User: The target is a Mut7-C RNAse domain-containing protein from unclassified Nitrospinota.

Target sequence: MKFIVDLTMGRLAKWLRIAGYDTVFYNSANLDKLIEIASKEGRMILTRNSGFIKKKKKTFEEKGIPFLLLTSDRVEDQLKGVAANFKLNLKGNPFTLCIDCNKPLVKISKEDVAGKVPEFVYQNYNEFVQCSNCKKIFWGGTHKERMEGIIKAVIEN

Starting nanobody, numbered sequentially along the chain: QVQLVESGGGLVQAGGSLRLSCTASGRTGTPFRNAWFRQAPGKEREFLATVFSSDSRFYYMDSVKGRFTISRDKGKNTVYLQMDSLKPEDTAVYYCTAQFEKDPSKMYWGQGTQVTVSS

Here is the predicted structure of the unmutated complex.
């Protein structure tokens, strides 16, 4: 399942990527182009903009891709809504996509990380992943732990 | 509460045809959109086709265009997927969905029906 989100929902895009779902953040007001990308790439449209659905109804119908209107401004509620409505498995492939680039993360050996992360991190963590595009290195931490807590709360509700 | 129930799945040989049905229960009026999805073993769910209530417009993904036809019988609260020229790669669980204009934040799903295409 692939997604596209509008310019107001960049945080949701990052959380969906962390959960392993390919998600484009469309950071522009051009709604016709958003619908075109969604249709061409087979992406489900996620929006809080009810006026988008109404204003672009004809264009949206011509391109015919499913969408979901999200009503909460809280990312946890948005993630719950997406997971419930699209039957997502948030535990299936977590931490397989770069949160910034939307590209695959690959395992990198601790030996290859030496000198590329802070010394405290190198000494206290043994599992590292690297973005195949931007080459940023990721490890366990507060962001991962918070996301795991959100995923657990969504699954248990 | 809306409940969707799919039927018409089964085993068919390659080149064959099946017609899937999806019947809605619970009174919410005509959906503004019905759609079909499928999920092959070990793959994510895939959008296939949609129909809109207001303009009778249809949209198909390229993988099924020309082979699959979505239609609706408003009098029976039923949406159909006619599947022709079936291929082994069409083997999947097929799901119908509905969205209603008064609640565009809610997408309703059926439980799915199995389609198996043998070579």
């Amino acid at each position: 399942m692939k997604f596209i989100v509008d310019l107001t929902m960049g945080r949701l895009a990052k959380w969906l990527r962390i959960a392993g779902y390919d998600t484009v953040f469309y950071n522009s007001a051009n709604l016709d182009k958003l619908i075109e990308i969604a249709s061409k790439e087979g992406r489900m449209i996620l929006t809080r903009n009810s006026g988008f659905i109404k204003k672009k109804k004809k264009t949206f119908e011509e391109k015919g891709i499913p969408f979901l209107l999200l009503t909460s401004d809280r990312v946890e509620d948005q993630l719950k809504g997406v997971a419930a409505n699209f039957k997502l498995n948030l535990k299936g492939n977590p931490f397989t996509l770069c949160i910034d680039c939307n590209k695959p993360l690959v395992k990198i050996s601790k030996e290859d990380v030496a000198g590329k992360v802070p010394e405290f991190v190198y000494q206290n963590y043994n599992e590292f992943v690297q973005c195949s595009n931007c080459k940023k290195i990721f490890w366990g931490g507060t962001h991962k732990e918070r996301m795991e807590g959100i995923i657990k709360a969504v699954i248990e509700n | 509460q809306v409940q969707l129930v799919e039927s018409g799945g089964g085993l068919v040989q390659a080149g064959g045809s099946l017609r899937l049905s999806c019947t809605a229960s619970g009174r919410t009026g005509t959906p503004f959109r019905n759609a079909w999805f499928r999920q092959a073993p070990g793959k994510e769910r895939e959008f296939l086709a949609t129909v809109f209530s207001s303009d009778s417009r249809f949209y198909y993904m390229d993988s099924v265009k020309g082979r699959f036809t979505i239609s609706r019988d408003k009098g029976k609260n039923t949406v159909y997927l006619q599947m022709d020229s079936l291929k082994p790669e069409d083997t999947a669980v097929y799901y119908c969905t509905a969205q209603f204009e008064k609640d565009p934040s809610k997408m309703y799903w059926g439980q799915g029906t199995q389609v198996t295409v043998s070579s």

All structures and effects on binding here are computed estimates, presumably reasonable but not measured.

What would you expect from the binder mutation R57->Y?

Expert: Expect much weaker binding than the starting design. R57, in CDR2, forms a salt bridge with target E62, and with tyrosine there the binder cannot be placed reliably. Losing the charge pair is a plausible cause.

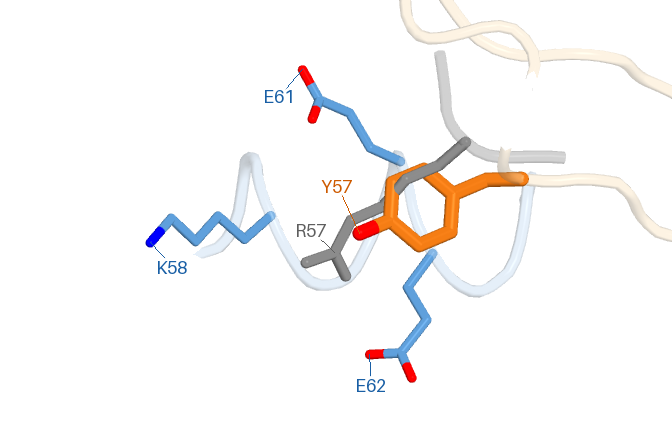
Binder R57->Y near target K58, E61 and E62, with the old side chain gray, the new one orange and target residues blue. Here and below, any dashes link polar atoms that lie close in one sampled model; the text goes by what most predictions agree on, which may be fewer bonds.

User: Is the S54->T/M107->Q variant predicted to bind more strongly?

Expert: No, it is predicted to bind more weakly. S54 in CDR2 only grazes target E61, while M107 in CDR3 rests on target N85 and F86 and hydrogen-bonds to N85 through its backbone. The variant's pose is uncertain. Polar glutamine may suit F86 less well, but the two effects cannot be separated.

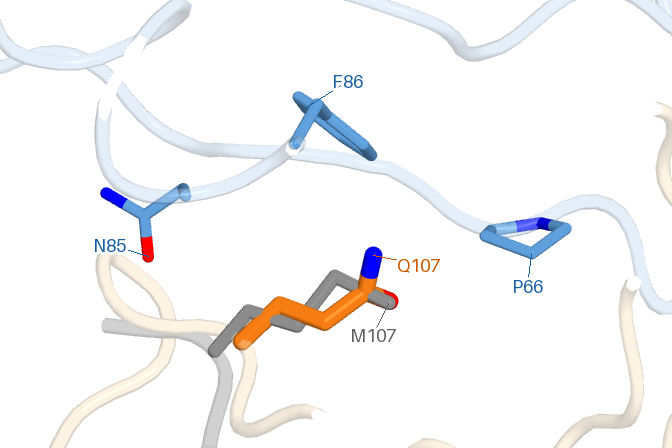
Binder M107->Q beside target P66, N85 and F86.

User: Say what Y59->R/P104->F/S105->L does to the interaction.

Expert: It loosens the predicted interaction greatly. Y59 in CDR2 lies against target K63 and G64. In CDR3, P104 and S105 both touch target L69, and P104 shares a backbone hydrogen bond with it. No dependable pose emerges. Bulkier residues could disturb that backbone pairing, though any of the three mutations may be responsible.

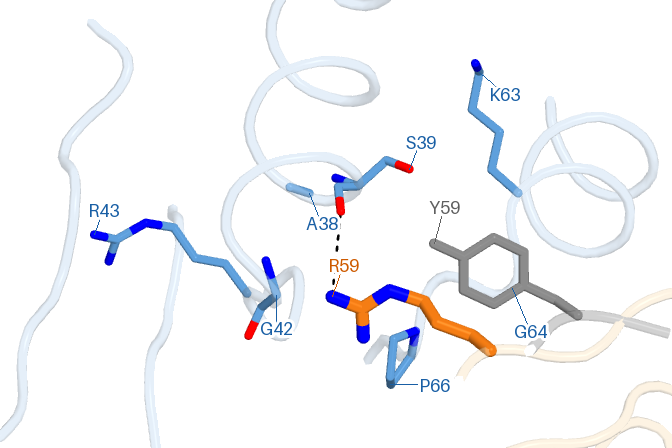
Binder Y59->R with target S39, K63, G64 and their neighbors.

User: Consider R57->Y/Q99->E. Does it raise, lower or preserve binding?

Expert: It lowers predicted binding sharply, leaving no trustworthy pose. The salt bridge to target E62 is again removed, and Q99 in CDR3, which hydrogen-bonds to the backbone of target F67, becomes an acid. Since R57->Y alone is already very damaging, this step says little about E99.

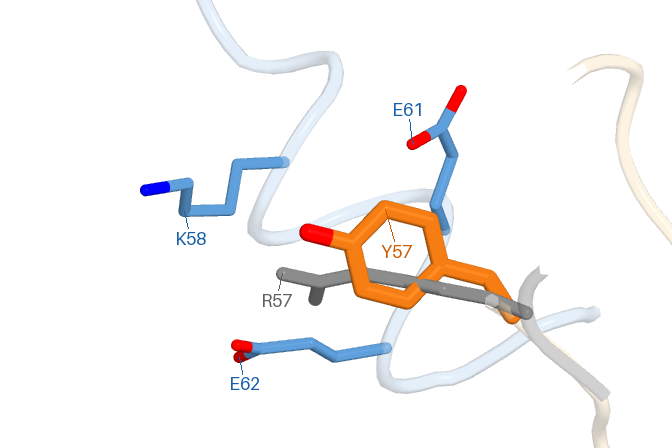
Binder R57->Y, laid onto the earlier design's pose, near target K58, E61 and E62.

User: What would you expect if F32->L/S105->D were applied?

Expert: Expect weaker binding, likely. F32 in CDR1 sits against target F67, and S105 against target L69. The variant's contacts are unresolved, but it gives up an aromatic pairing and brings a charge toward a leucine, either of which could be costly.

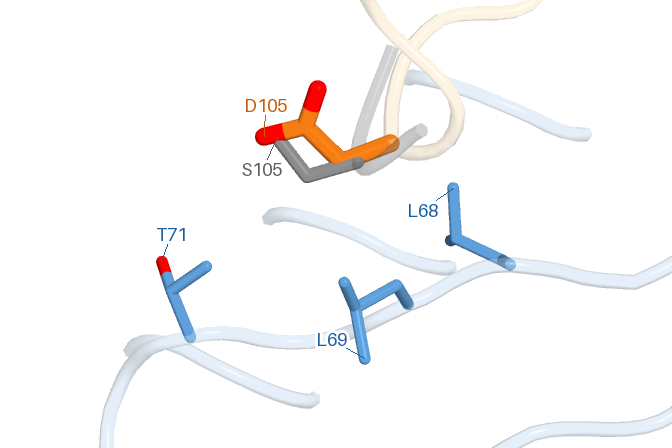
Binder S105->D beside target L68, L69 and T71.

User: Is F52->K/S105->W predicted to bind more strongly?

Expert: No, the prediction is weaker binding, with no settled pose. F52 in CDR2 covers target E61 and G64. Lysine might seem a match for E61, but it lacks a flat face to lay over glycine. Tryptophan may also be too large for the place S105 occupies by target L69.

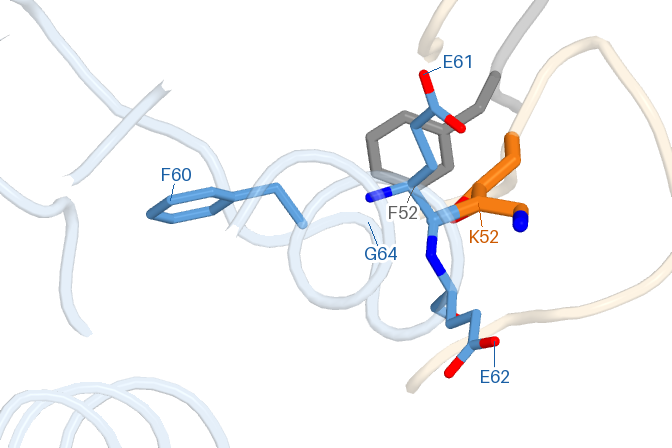
Binder F52->K near target F60, E61, E62 and G64.

User: Say what S105->T does to the interaction.

Expert: It tightens the modelled interaction, and this variant becomes the current lead. Threonine touches target L69 as serine does, keeping the hydroxyl and adding a methyl group that may fit the leucine more snugly. Elsewhere, binder framework residue R45 gains a backbone hydrogen bond with target M1, so the benefit may not be wholly local.

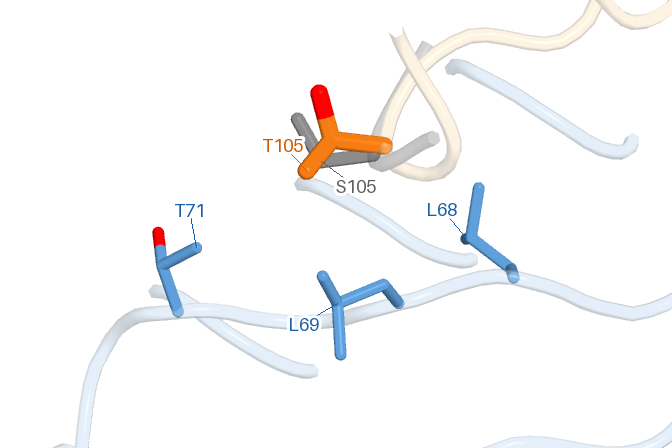
Binder S105->T beside target L68, L69 and T71.

User: Consider F52->Y/P104->G/M107->G. Does it raise, lower or preserve binding?

Expert: It lowers predicted binding far below that of the current lead. There, F52 contacts target F60, E61 and G64, P104 pairs with target L69, and M107 meets target N85 and F86. The variant has no reliable placement. Two glycines remove packing surface and probably make CDR3 floppier, while the tyrosine's share is unknown.

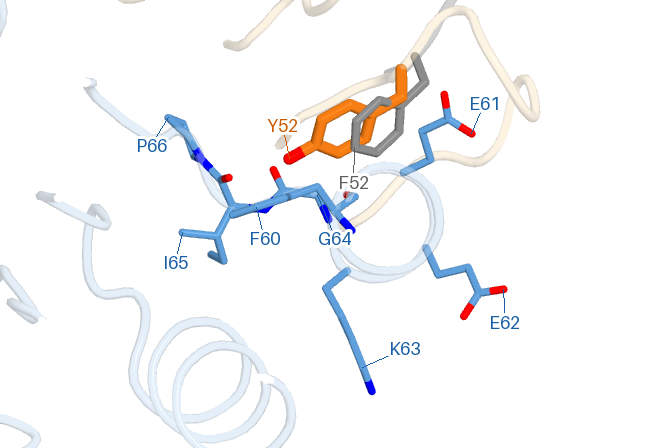
Binder F52->Y, overlaid on the earlier design's pose, with target F60 through P66.

User: What would you expect from F52->V/T105->I?

Expert: Expect much weaker binding. With no credible pose, the reasons are inferences: valine may be too short to span target F60, E61 and G64 as F52 does, and isoleucine trades the hydroxyl of T105 for extra bulk beside target L69.

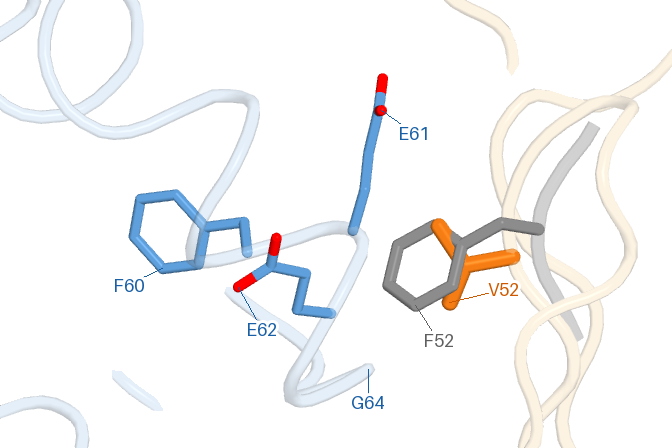
Binder F52->V near target F60, E61, E62 and G64.

User: Is the R57->Y/Y59->R variant predicted to bind more strongly?

Expert: No, it is predicted to bind more weakly. In the current lead, R57 leans on target E61, and Y57 touches both E61 and E62. R59 keeps the hydrogen bond that Y59 makes to the backbone of target S39, along with packing on S39 and G64, but loses target K63 and I65. The bond between binder R45 and target M1 also goes. Thinner packing at 59 may contribute, although R57->Y is harmful by itself in the starting design.

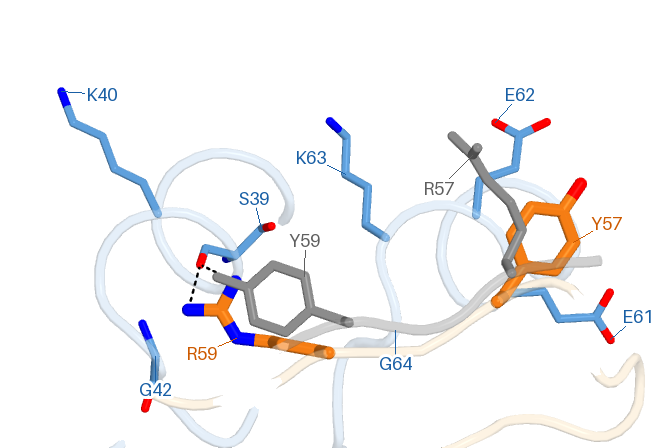
Binder R57->Y/Y59->R among target S39, E61, E62, K63 and G64.

User: Say what T105->F does to the interaction.

Expert: It loosens the predicted interaction severely. T105 fits against target L69, whereas the phenylalanine variant finds no convincing pose. As the only mutation in this step, it suggests that the site has little room for a ring, even with a hydrophobic neighbor.

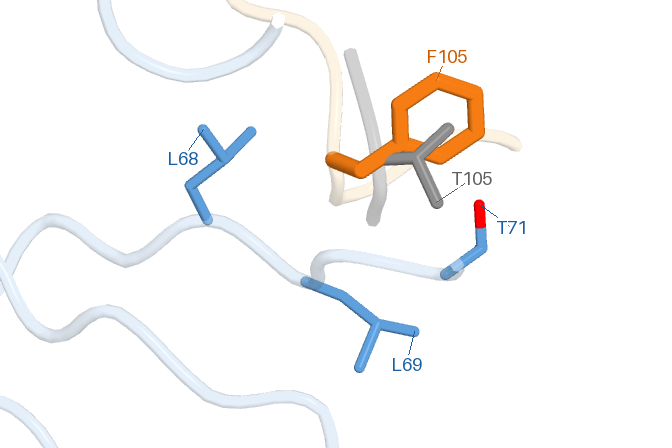
Binder T105->F beside target L68, L69 and T71.

User: Consider F32->K/T105->Y. Does it raise, lower or preserve binding?

Expert: It lowers computed binding by a wide margin, and the new contacts cannot be assigned. In the current lead, F32 touches target K57, E61 and F67, so lysine would remove aromatic packing and bring a like charge near K57. Tyrosine puts another ring by target L69, which might alone explain the drop.

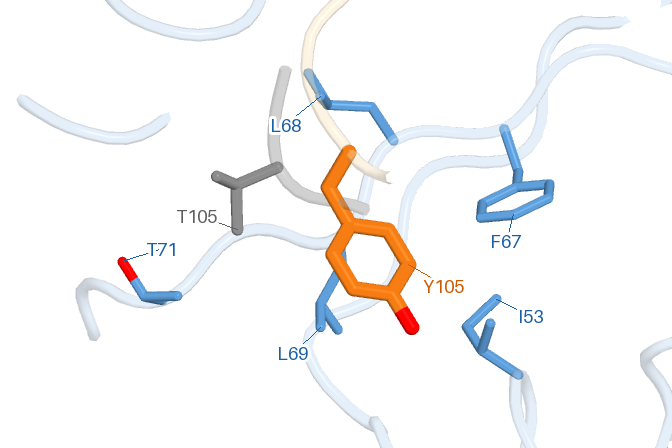
Binder T105->Y with target I53, F67, L68, L69 and T71.

User: What would you expect if F52->I/Y59->D were applied?

Expert: Expect weaker binding, likely. I52 still meets target E61 and G64 but no longer reaches F60. D59 hydrogen-bonds to target S39, yet gives up the tyrosine's packing on S39, K63, G64 and I65. Binder R33 and T50 gain contacts with target G64, while binder F32 and E101 lose theirs with target K57. The lost packing seems to outweigh the gains.

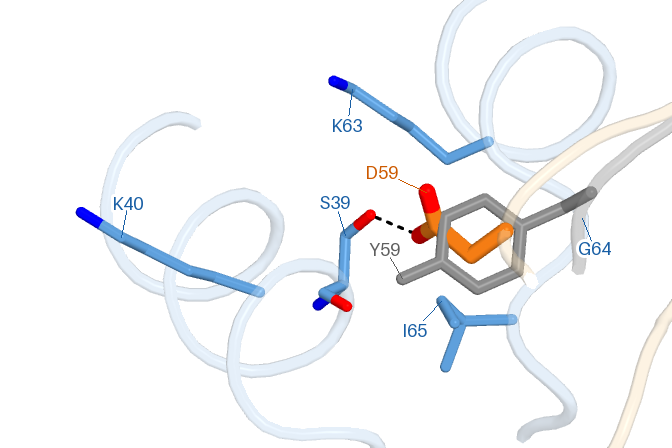
Binder Y59->D near target S39, K40, K63, G64 and I65.

User: Is F52->W/K106->R/M107->I predicted to bind more strongly?

Expert: Yes, stronger binding is predicted, and all three mutations join T105 in the current lead. W52 covers the same target F60, E61 and G64 with a broader ring. I107 keeps the backbone hydrogen bond to target N85 and the packing on F86, and adds target L68. R106, like the lysine before it, only brushes L68 and N85. Binder Q99 gains packing on target F67, while binder R45 loses its bond to target M1. Fuller packing at 52 or 107 is a reasonable explanation, but neither mutation is isolated.

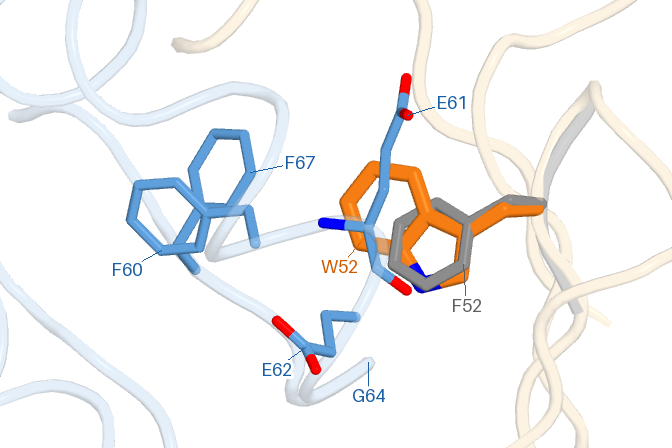
Binder F52->W among target F60, E61, E62, G64 and F67.

User: Say what T105->V does to the interaction.

Expert: It loosens the modelled interaction. Valine still touches target L69 and makes a backbone hydrogen bond to target N85. However, binder P104 loses its backbone bond with L69, and binder Q99 its packing on target F67. Valine has nearly threonine's shape, so the hydroxyl may help hold CDR3 in register with this target strand.

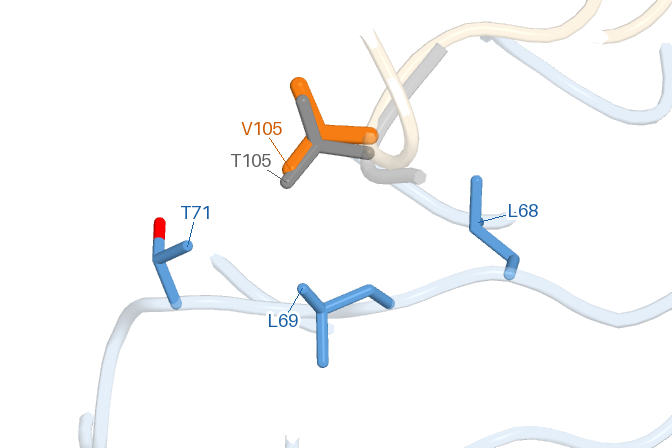
Binder T105->V beside target L68, L69 and T71.

User: Consider R33->W/Y59->H. Does it raise, lower or preserve binding?

Expert: It raises predicted binding, and both mutations enter the current lead. R33 in CDR1 hydrogen-bonds to the backbone of target I65 and touches P66 and F67, whereas W33 keeps only P66. H59 retains the bond to the backbone of target S39 and the packing on S39 and G64, but loses I65. Binder W52 newly reaches target F67. The mutated residues themselves shed contacts, so the contacts do not readily explain the gain.

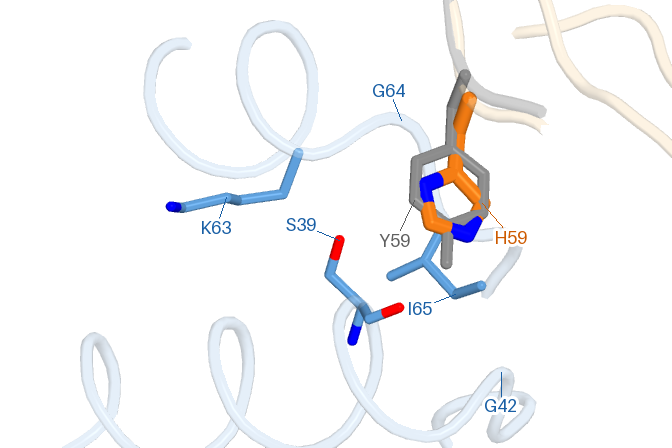
Binder Y59->H near target S39, G42, K63, G64 and I65.

User: Which design is best overall?

Expert: The one carrying R33->W/F52->W/Y59->H/S105->T/K106->R/M107->I. It is predicted to bind far better than the starting design, and its interface is modelled with confidence.

Its sequence: QVQLVESGGGLVQAGGSLRLSCTASGRTGTPFWNAWFRQAPGKEREFLATVWSSDSRFHYMDSVKGRFTISRDKGKNTVYLQMDSLKPEDTAVYYCTAQFEKDPTRIYWGQGTQVTVSS

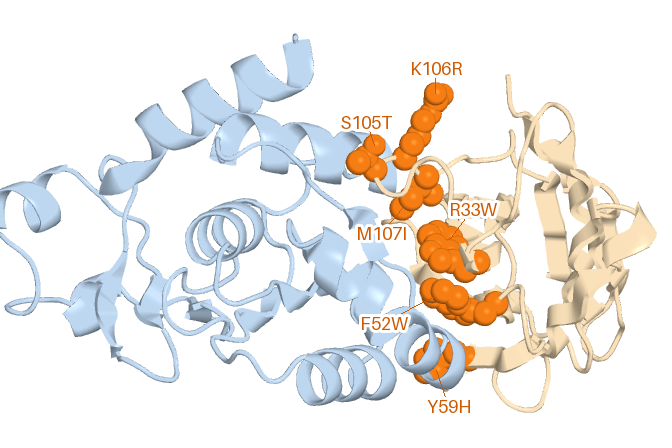
The whole final complex, with the target pale blue, the binder pale orange and side chains that differ from the start as orange spheres.

User: What does this target want from a binder?

Expert: The predictions favor hydrophobic packing combined with hydrogen bonds to the target's backbone. CDR3 follows the target strand from F67 to L69: binder Q99 bonds to F67, P104 pairs with L69, and I107 lies against target L68, N85 and F86. Keeping glutamine at 99, proline at 104 and a hydrophobic residue at 107 looks safest, though those positions change only in combinations. The clearest preference is at binder 105, where small, hydroxyl-bearing threonine beats serine, valine and especially phenylalanine.

In CDR1 and CDR2, the favored design uses rings: F32 on target I53 and F67, W33 on target P66, and W52 across target F60, E61, G64 and F67. At binder 59, it has a ring that can hydrogen-bond to target S39. Arginine is preferred to tyrosine at binder 57, beside the target's acidic E61 and E62.

Other binder contacts are never varied, including the salt bridge from E101 to target K57 and, in the framework, F37 and F47 on target M44, E44 on target Y21, and W109 on target N85 through K87.

The predictions argue most directly against a bulky ring at 105 and tyrosine at 57. More tentatively, since these mutations come in groups, they disfavor non-aromatic residues at 32 and 52, arginine or aspartate at 59, replacing P104, and glycine or glutamine at 107.